The target was a bacterial TatD-related DNase.

Target sequence: MPIVLHAVYEAADIVCDLLEKYKVSRAHFHWFKGSDETMKRMMRNGYYISITPDVLHKEKIRKIVSYYPLEYMMVETDGPWEFQEDVITHPRMIREVLKEISSIKNISIDKVAKTIYENTSQFYLKG

Starting nanobody (VHH) binder, numbered sequentially along its chain: DVQLVESGGGLVQAGGSLRLSCAASGFTSIGAYDYWGRQAPGKGREWVSGISTGDGSTAYASSVKGRFTISRDNAKNTLYLQMNNLKPEDTALYYCVKLVLYENSRQNVLEITAYWGQGTQVTVSS

All structures and binding outcomes described here were computed, and none has been tested by experiment.

## Variant 1: positions 112 and 114

Two swaps were made in the binder's CDR3: I to S at position 112 and A to V at position 114. I112 lay against target I3 and L5 and formed backbone hydrogen bonds with V4 and H6; the A114 backbone also bonded to H6. Predicted binding was greatly reduced. No reliable pose emerged, possibly because polar serine could not replace the hydrophobic packing, although valine may have contributed.

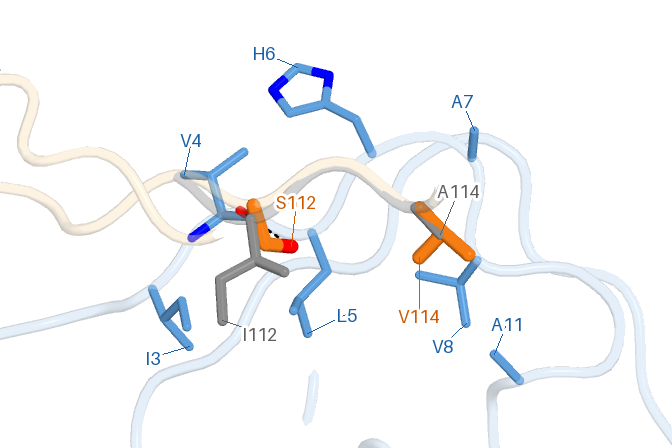
I to S at position 112 and A to V at position 114 near target I3, L5 and H6, with old side chains gray, new ones orange and target residues blue. The close-ups each come from a single predicted structure, whose polar contacts are dashed; the discussion ignores those that don't recur across predictions.

## Variant 2: positions 99 and 112

The starting design, still the parent, received L to N at position 99 and I to Y at position 112, both in CDR3. L99 grazed target helix residues V15 and L18, while I112 covered I3 and L5. This variant underperformed in silico and could not be placed confidently. Asparagine may have been too polar for this surface, or tyrosine too bulky.

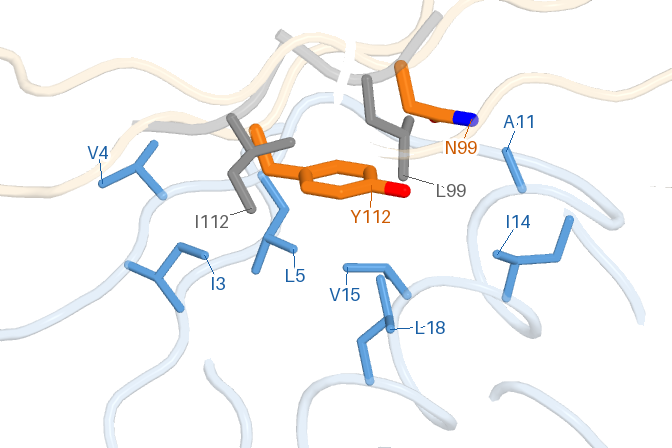
L to N at position 99 and I to Y at position 112, with target I3, L5, V15 and L18.

## Variant 3: positions 33 and 111

Y to V at position 33 (CDR1) accompanied E to P at position 111 (CDR3). Y33 rested on target I14 and L18, and E111 touched and hydrogen-bonded to target H6. The predicted effect was strongly negative, leaving no dependable pose. Valine has less reach than tyrosine, and proline may have distorted the CDR3 segment that paired with the target strand.

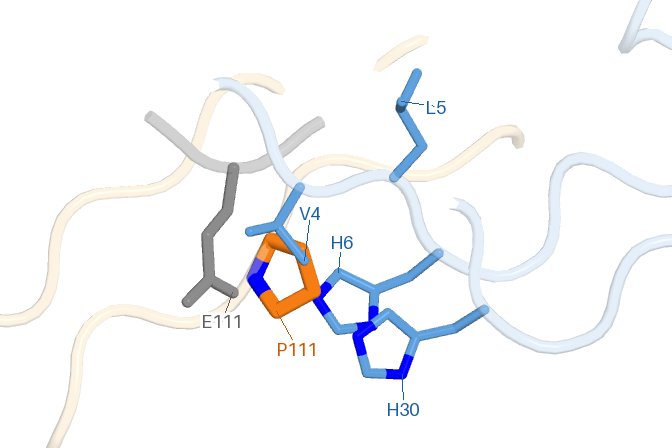
E to P at position 111, overlaid on the parent's pose beside target V4, L5 and H6.

## Variant 4: positions 35 and 112

This variant combined Y to R at position 35 (CDR1) with I to Y at position 112. Y35 contacted target A11 and I14, and I112 contacted target I3 and L5. The result was expected to be a much weaker binder. Its placement was uncertain, but a charge beside nonpolar helix residues plausibly added to any crowding from tyrosine.

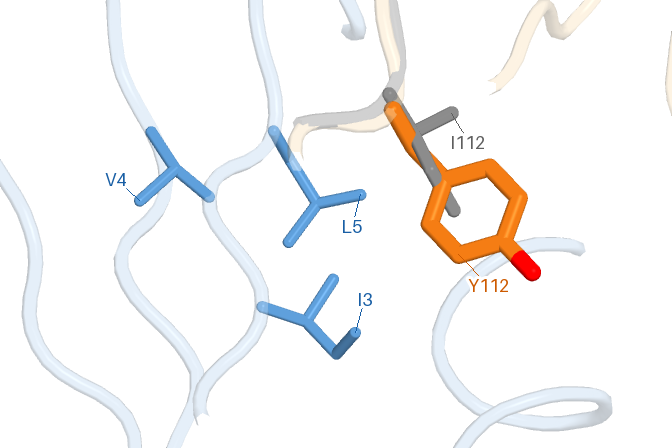
I to Y at position 112, with target I3, V4 and L5.

## Variant 5: positions 57 and 104

The swaps were S to R at position 57 (CDR2) and N to D at position 104 (CDR3). S57 lightly touched target K21, whereas N104 had no consistent contact. Together they were predicted to weaken binding. No trustworthy pose was obtained, so repulsion between the new arginine and target K21 remained only a possibility.

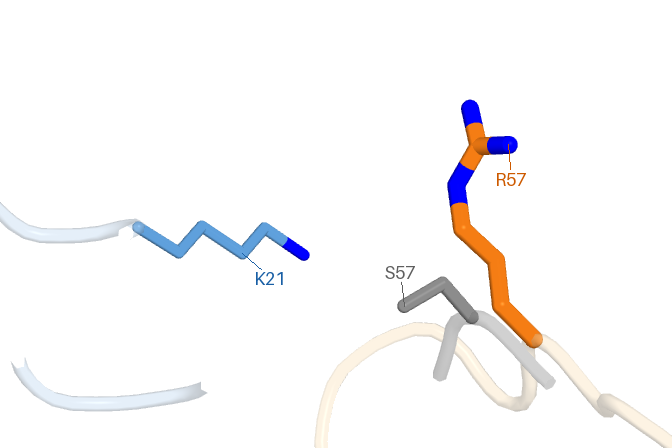
S to R at position 57 beside target K21.

## Variant 6: positions 111 and 112

Adjacent CDR3 residues were changed, E to Y at position 111 and I to V at position 112. In the parent, their side chains met target H6 and the I3/L5 pair, respectively. The variant underperformed badly in silico, and its contacts could not be assigned. Loss of the glutamate hydrogen bond or poorer coverage by the shorter valine could have been responsible.

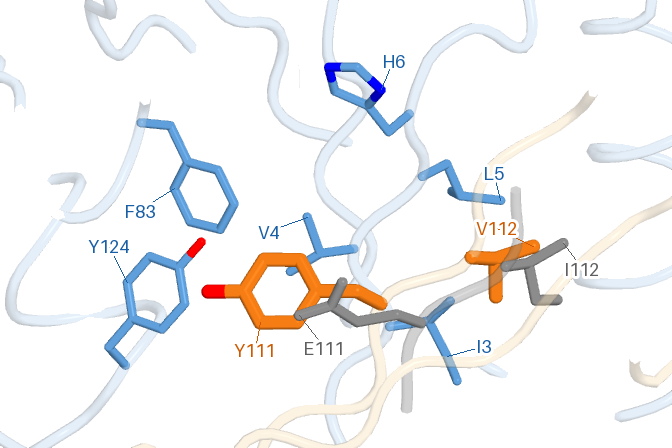
E to Y at position 111 and I to V at position 112, with target I3, L5, H6, F83 and Y124.

## Variant 7: positions 52 and 110

S to T at position 52 (CDR2) was paired with L to M at position 110 (CDR3). S52 brushed target Y22; L110 lay against target M1 and I3, with backbone hydrogen bonds to P2 and V4. Predicted binding was essentially unchanged, and the parent was retained. T52 only grazed target K21. M110 lost the I3 contact but kept M1 and the backbone pairing, which suggested some tolerance at this position.

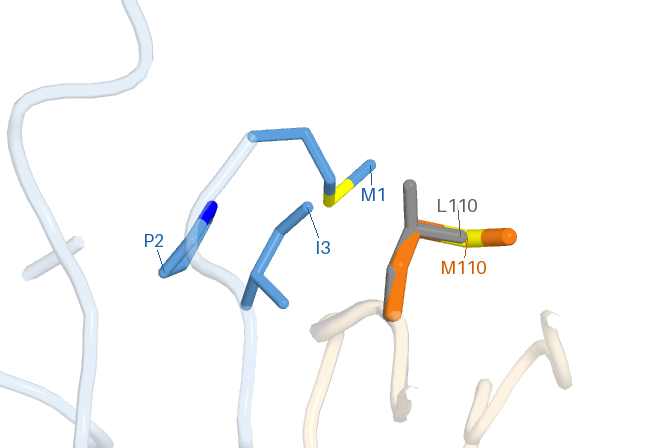
L to M at position 110, with target M1, P2 and I3.

## Variant 8: positions 57 and 112

Next came S to H at position 57 and I to F at position 112, replacing a marginal CDR2 contact with target K21 and the CDR3 side chain covering target I3 and L5. The predicted effect was negative. No convincing pose was found. Phenylalanine is hydrophobic, so any fault on its part probably lay in size or shape, but the histidine was not tested separately.

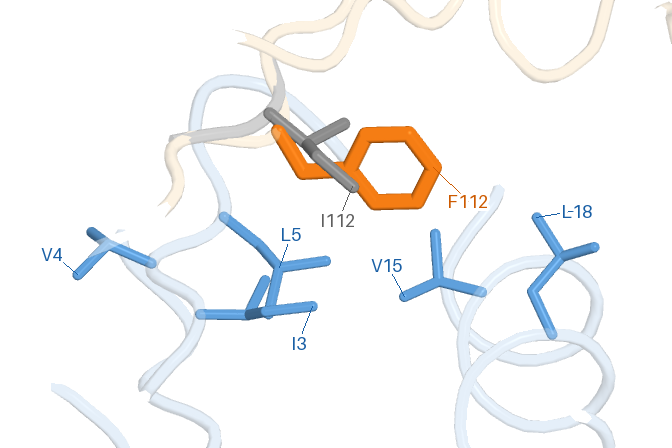
I to F at position 112, with target I3, L5, V15 and L18.

## Variant 9: positions 33 and 35

Two CDR1 tyrosines were replaced: Y to H at position 33 and Y to R at position 35. Between them, they had covered A11, I14 and L18 on the target helix. Predicted binding was reduced, and the binding mode was unresolved. The more polar replacements presumably suited this hydrophobic face less well.

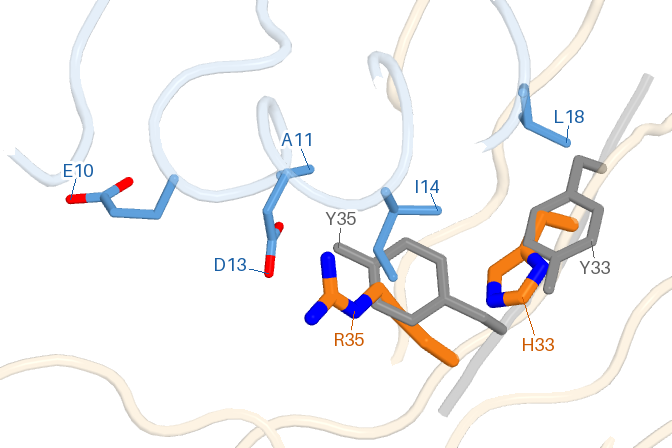
Y to H at position 33 and Y to R at position 35, with target E10, A11, I14 and L18.

## Variant 10: positions 107 and 114

CDR3 received Q to R at position 107 and A to P at position 114. Q107 touched target E82 and Y124 and hydrogen-bonded to E82, while A114 paired with the target H6 backbone. This variant outperformed the starting design in silico and became the parent.

R107 kept only the Y124 contact. P114, lacking an amide hydrogen, exchanged the backbone bond for packing against target H6 and A7. Binder Y35 and W47 gained contacts with target E10, including a hydrogen bond from Y35. Meanwhile, binder E111 and T113 stopped packing against H6, and W116 lost its bond to the A7 backbone. Proline may have stiffened the loop in a favorable shape, although neither swap was isolated.

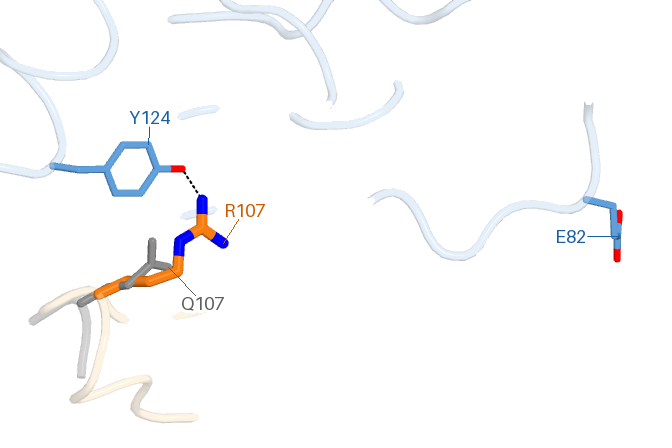
Q to R at position 107, with target E82 and Y124.

## Variant 11: positions 107 and 110

The new parent was given R to V at position 107 and L to F at position 110. These CDR3 side chains had touched target Y124 and the M1/I3 pair, respectively. The predicted effect was about neutral, and neither swap was kept. V107 still reached Y124, and F110 preserved the M1 contact and backbone bonds while losing I3. A positive charge at position 107 therefore seemed dispensable.

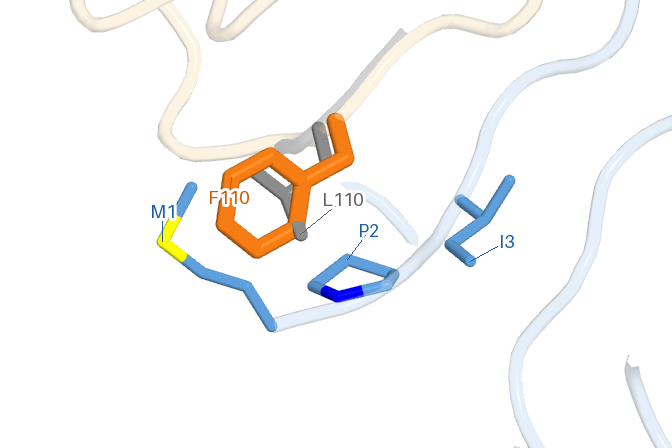
L to F at position 110 beside target M1, P2 and I3.

## Variant 12: positions 54 and 99

G to P at position 54 (CDR2) was combined with L to I at position 99 (CDR3). G54 had no persistent contact, and L99 just reached target V15. The pair was predicted to weaken binding. P54 grazed target Y22 and I99 met I14. Binder Y35 and W116 gained packing around the target helix, while W47 lost its E10 contact. These contacts did not explain the decline; proline may have strained CDR2.

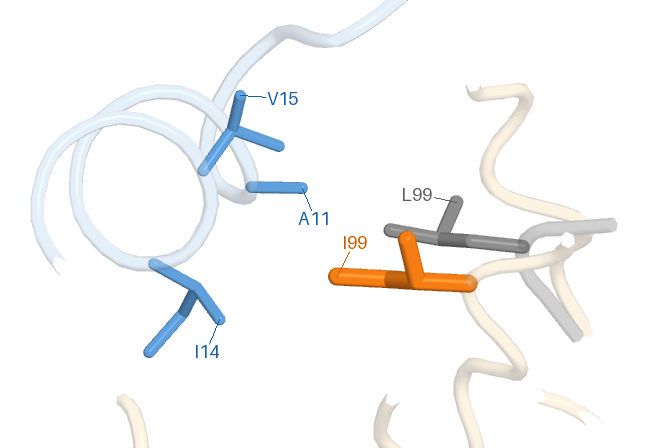
L to I at position 99, with target A11, I14 and V15.

## Variant 13: positions 107 and 110

The swaps here were R to G at position 107 and L to G at position 110. R107 had leaned on target Y124, and L110 on target M1 and I3. The variant was expected to be a weaker binder. G110 retained the backbone bonds without the packing, G107 merely brushed M1, and binder V109 lost contact with target V4 and Y124. The glycines probably left CDR3 too flexible and with too little buried surface.

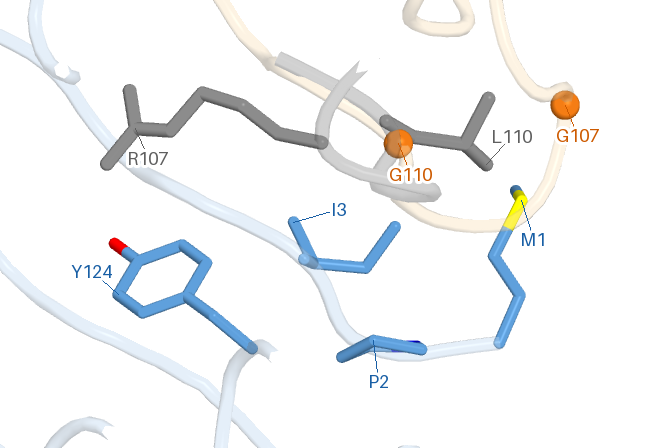
R to G at position 107 and L to G at position 110, with target M1, P2, I3 and Y124.

## Variant 14: positions 55 and 114

D to W at position 55 (CDR2) came with P to I at position 114 (CDR3). D55 formed a salt bridge with target K21, and P114 sat against target H6 and A7. Predicted binding stayed about the same, so the parent remained.

W55 found no stable partner. I114 restored the backbone bond to target H6 and contacted A7 and V8. Binder W116 regained its A7 bond and touched A11, while Y35 shifted from target E10 and A11 to I14. Gains and losses may have cancelled.

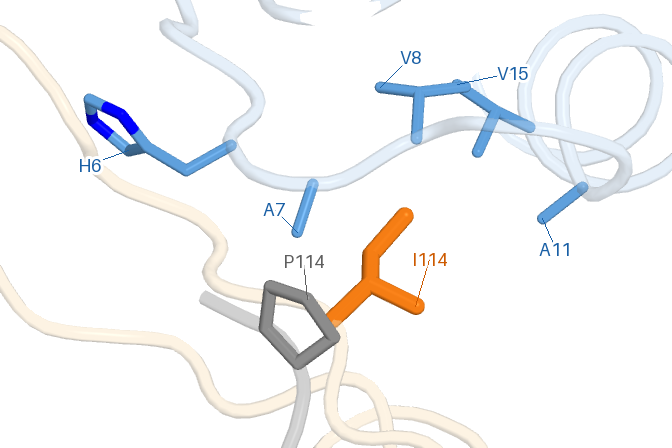
P to I at position 114, with target H6, A7 and V8.

## Variant 15: positions 52 and 54

Both swaps lay in CDR2: S to D at position 52 and G to M at position 54. S52 had only skimmed target Y22, and G54 had no regular partner. Predicted binding was improved, and both were carried forward.

D52 formed a salt bridge with target K21 and a hydrogen bond with Y22, and both new side chains packed against that tyrosine. Binder S57 also bonded to K21, while Y35 and R45 gained contacts with target I14 and Y9, respectively. Binder E111 lost its H6 bond, and P114 its A7 contact. The benefit likely came from matching the lysine's charge while covering the neighboring ring.

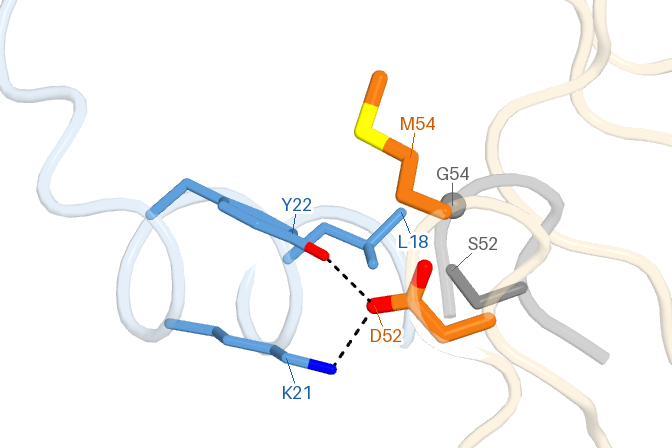
S to D at position 52 and G to M at position 54, with target L18, K21 and Y22.

## Variant 16: positions 111 and 114

The updated parent received E to D at position 111 and P to D at position 114. In its CDR3, E111 made glancing contacts with target I3, V4 and H6, and P114 rested on H6. The variant underperformed in silico.

D111 touched and hydrogen-bonded to H6, but D114 scarcely engaged the target. Binder Y35 lost its interactions with target E10, while R45 traded its Y9 contact for an E10 salt bridge. A carboxylate at position 114 was probably ill suited to the largely nonpolar surroundings.

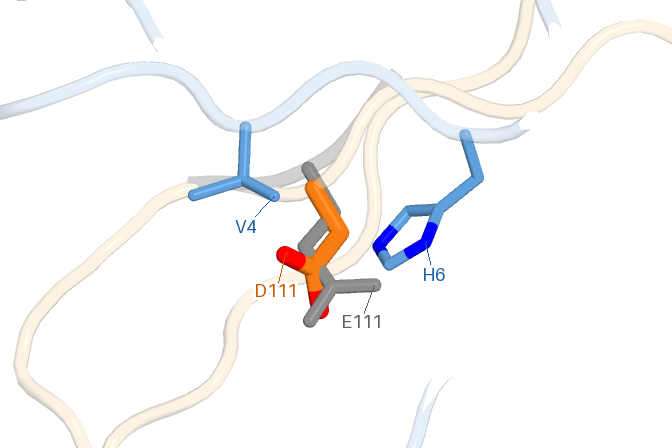
E to D at position 111, with target V4 and H6.

## Variant 17: positions 55 and 114

D to E at position 55 was tested with P to W at position 114. D55 was paired with target K21, and P114 contacted target H6. The swaps were predicted to weaken binding substantially. E55 maintained the salt bridge, and W114 reached target H6, V8, A11 and V15. The contacts alone did not account for the drop, though the large indole may have wedged unfavorably between the target's strand and helix.

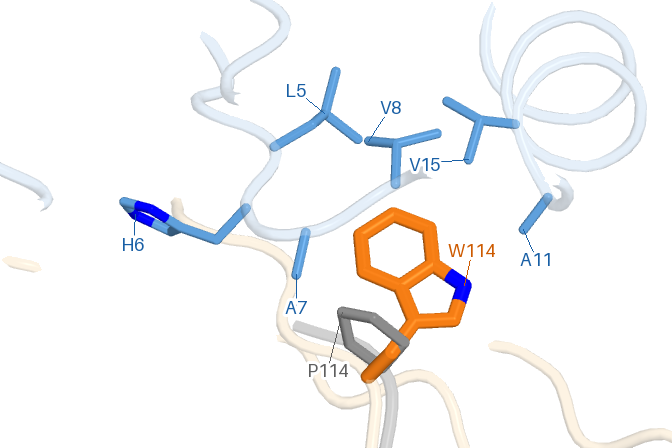
P to W at position 114, with target H6, V8, A11 and V15.

## Variant 18: positions 31 and 112

G to S at position 31 (CDR1) was combined with I to L at position 112 (CDR3). G31 made no sustained contact; I112 covered target I3 and L5 and paired with the V4 and H6 backbone. This variant was expected to be a stronger binder, and both swaps were kept.

S31 likewise had no lasting contact, and L112 retained L5 and the backbone bonds but lost I3. The contacts offered no clear explanation. Leucine may have fitted more comfortably, or serine may have steadied CDR1.

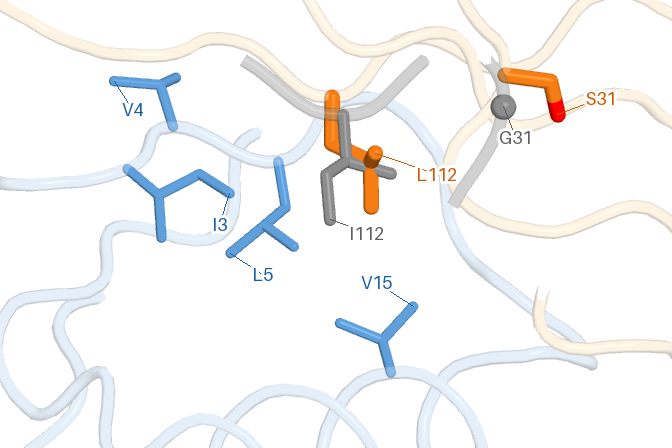
G to S at position 31 and I to L at position 112, with target I3, V4, L5 and V15.

## Final design

Variant 18 was the best overall. It carried G to S at position 31, S to D at position 52, G to M at position 54, Q to R at position 107, I to L at position 112 and A to P at position 114. Predicted binding was greatly improved over the start, although the modelled interface was only moderately confident.

Final sequence: DVQLVESGGGLVQAGGSLRLSCAASGFTSISAYDYWGRQAPGKGREWVSGIDTMDGSTAYASSVKGRFTISRDNAKNTLYLQMNNLKPEDTALYYCVKLVLYENSRRNVLELTPYWGQGTQVTVSS

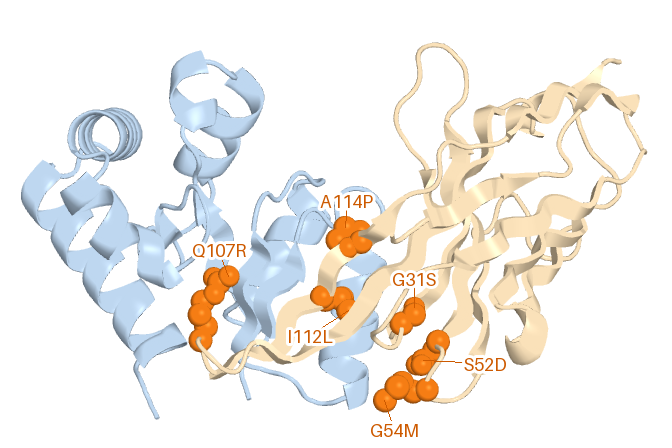
The final complex, with the target pale blue, the binder pale orange and side chains that differ from the start as orange spheres.

## What the predictions favored

Because all swaps came in pairs, preferences at single positions remained inferences. The predictions favored a CDR3 that paired with the target's N-terminal strand, through backbone bonds from binder positions 110 and 112 to target P2, V4 and H6, with binder V109 packed alongside. Position 110 accepted leucine, methionine or phenylalanine. Position 112 appeared more selective, favoring leucine or isoleucine, and position 114 suited a modest nonpolar residue such as proline or isoleucine.

Along the target helix, the favored design kept binder Y33, Y35 and W47 as aromatic cover for target A11, I14 and L18, while Y35 and framework residues R45 and Y95 supplied polar partners for target E10. In CDR2, it placed acidic D52 and D55 and small, polar S57 around target K21, with hydrophobic M54 against target Y22.

The predictions disfavored variants with serine, valine or an aromatic residue at binder position 112, aspartate or tryptophan at 114, glycines at 107 and 110, or proline at 54 or 111. Variants that replaced the tyrosines at 33 or 35, or put arginine or histidine at 57, also had reduced predicted binding.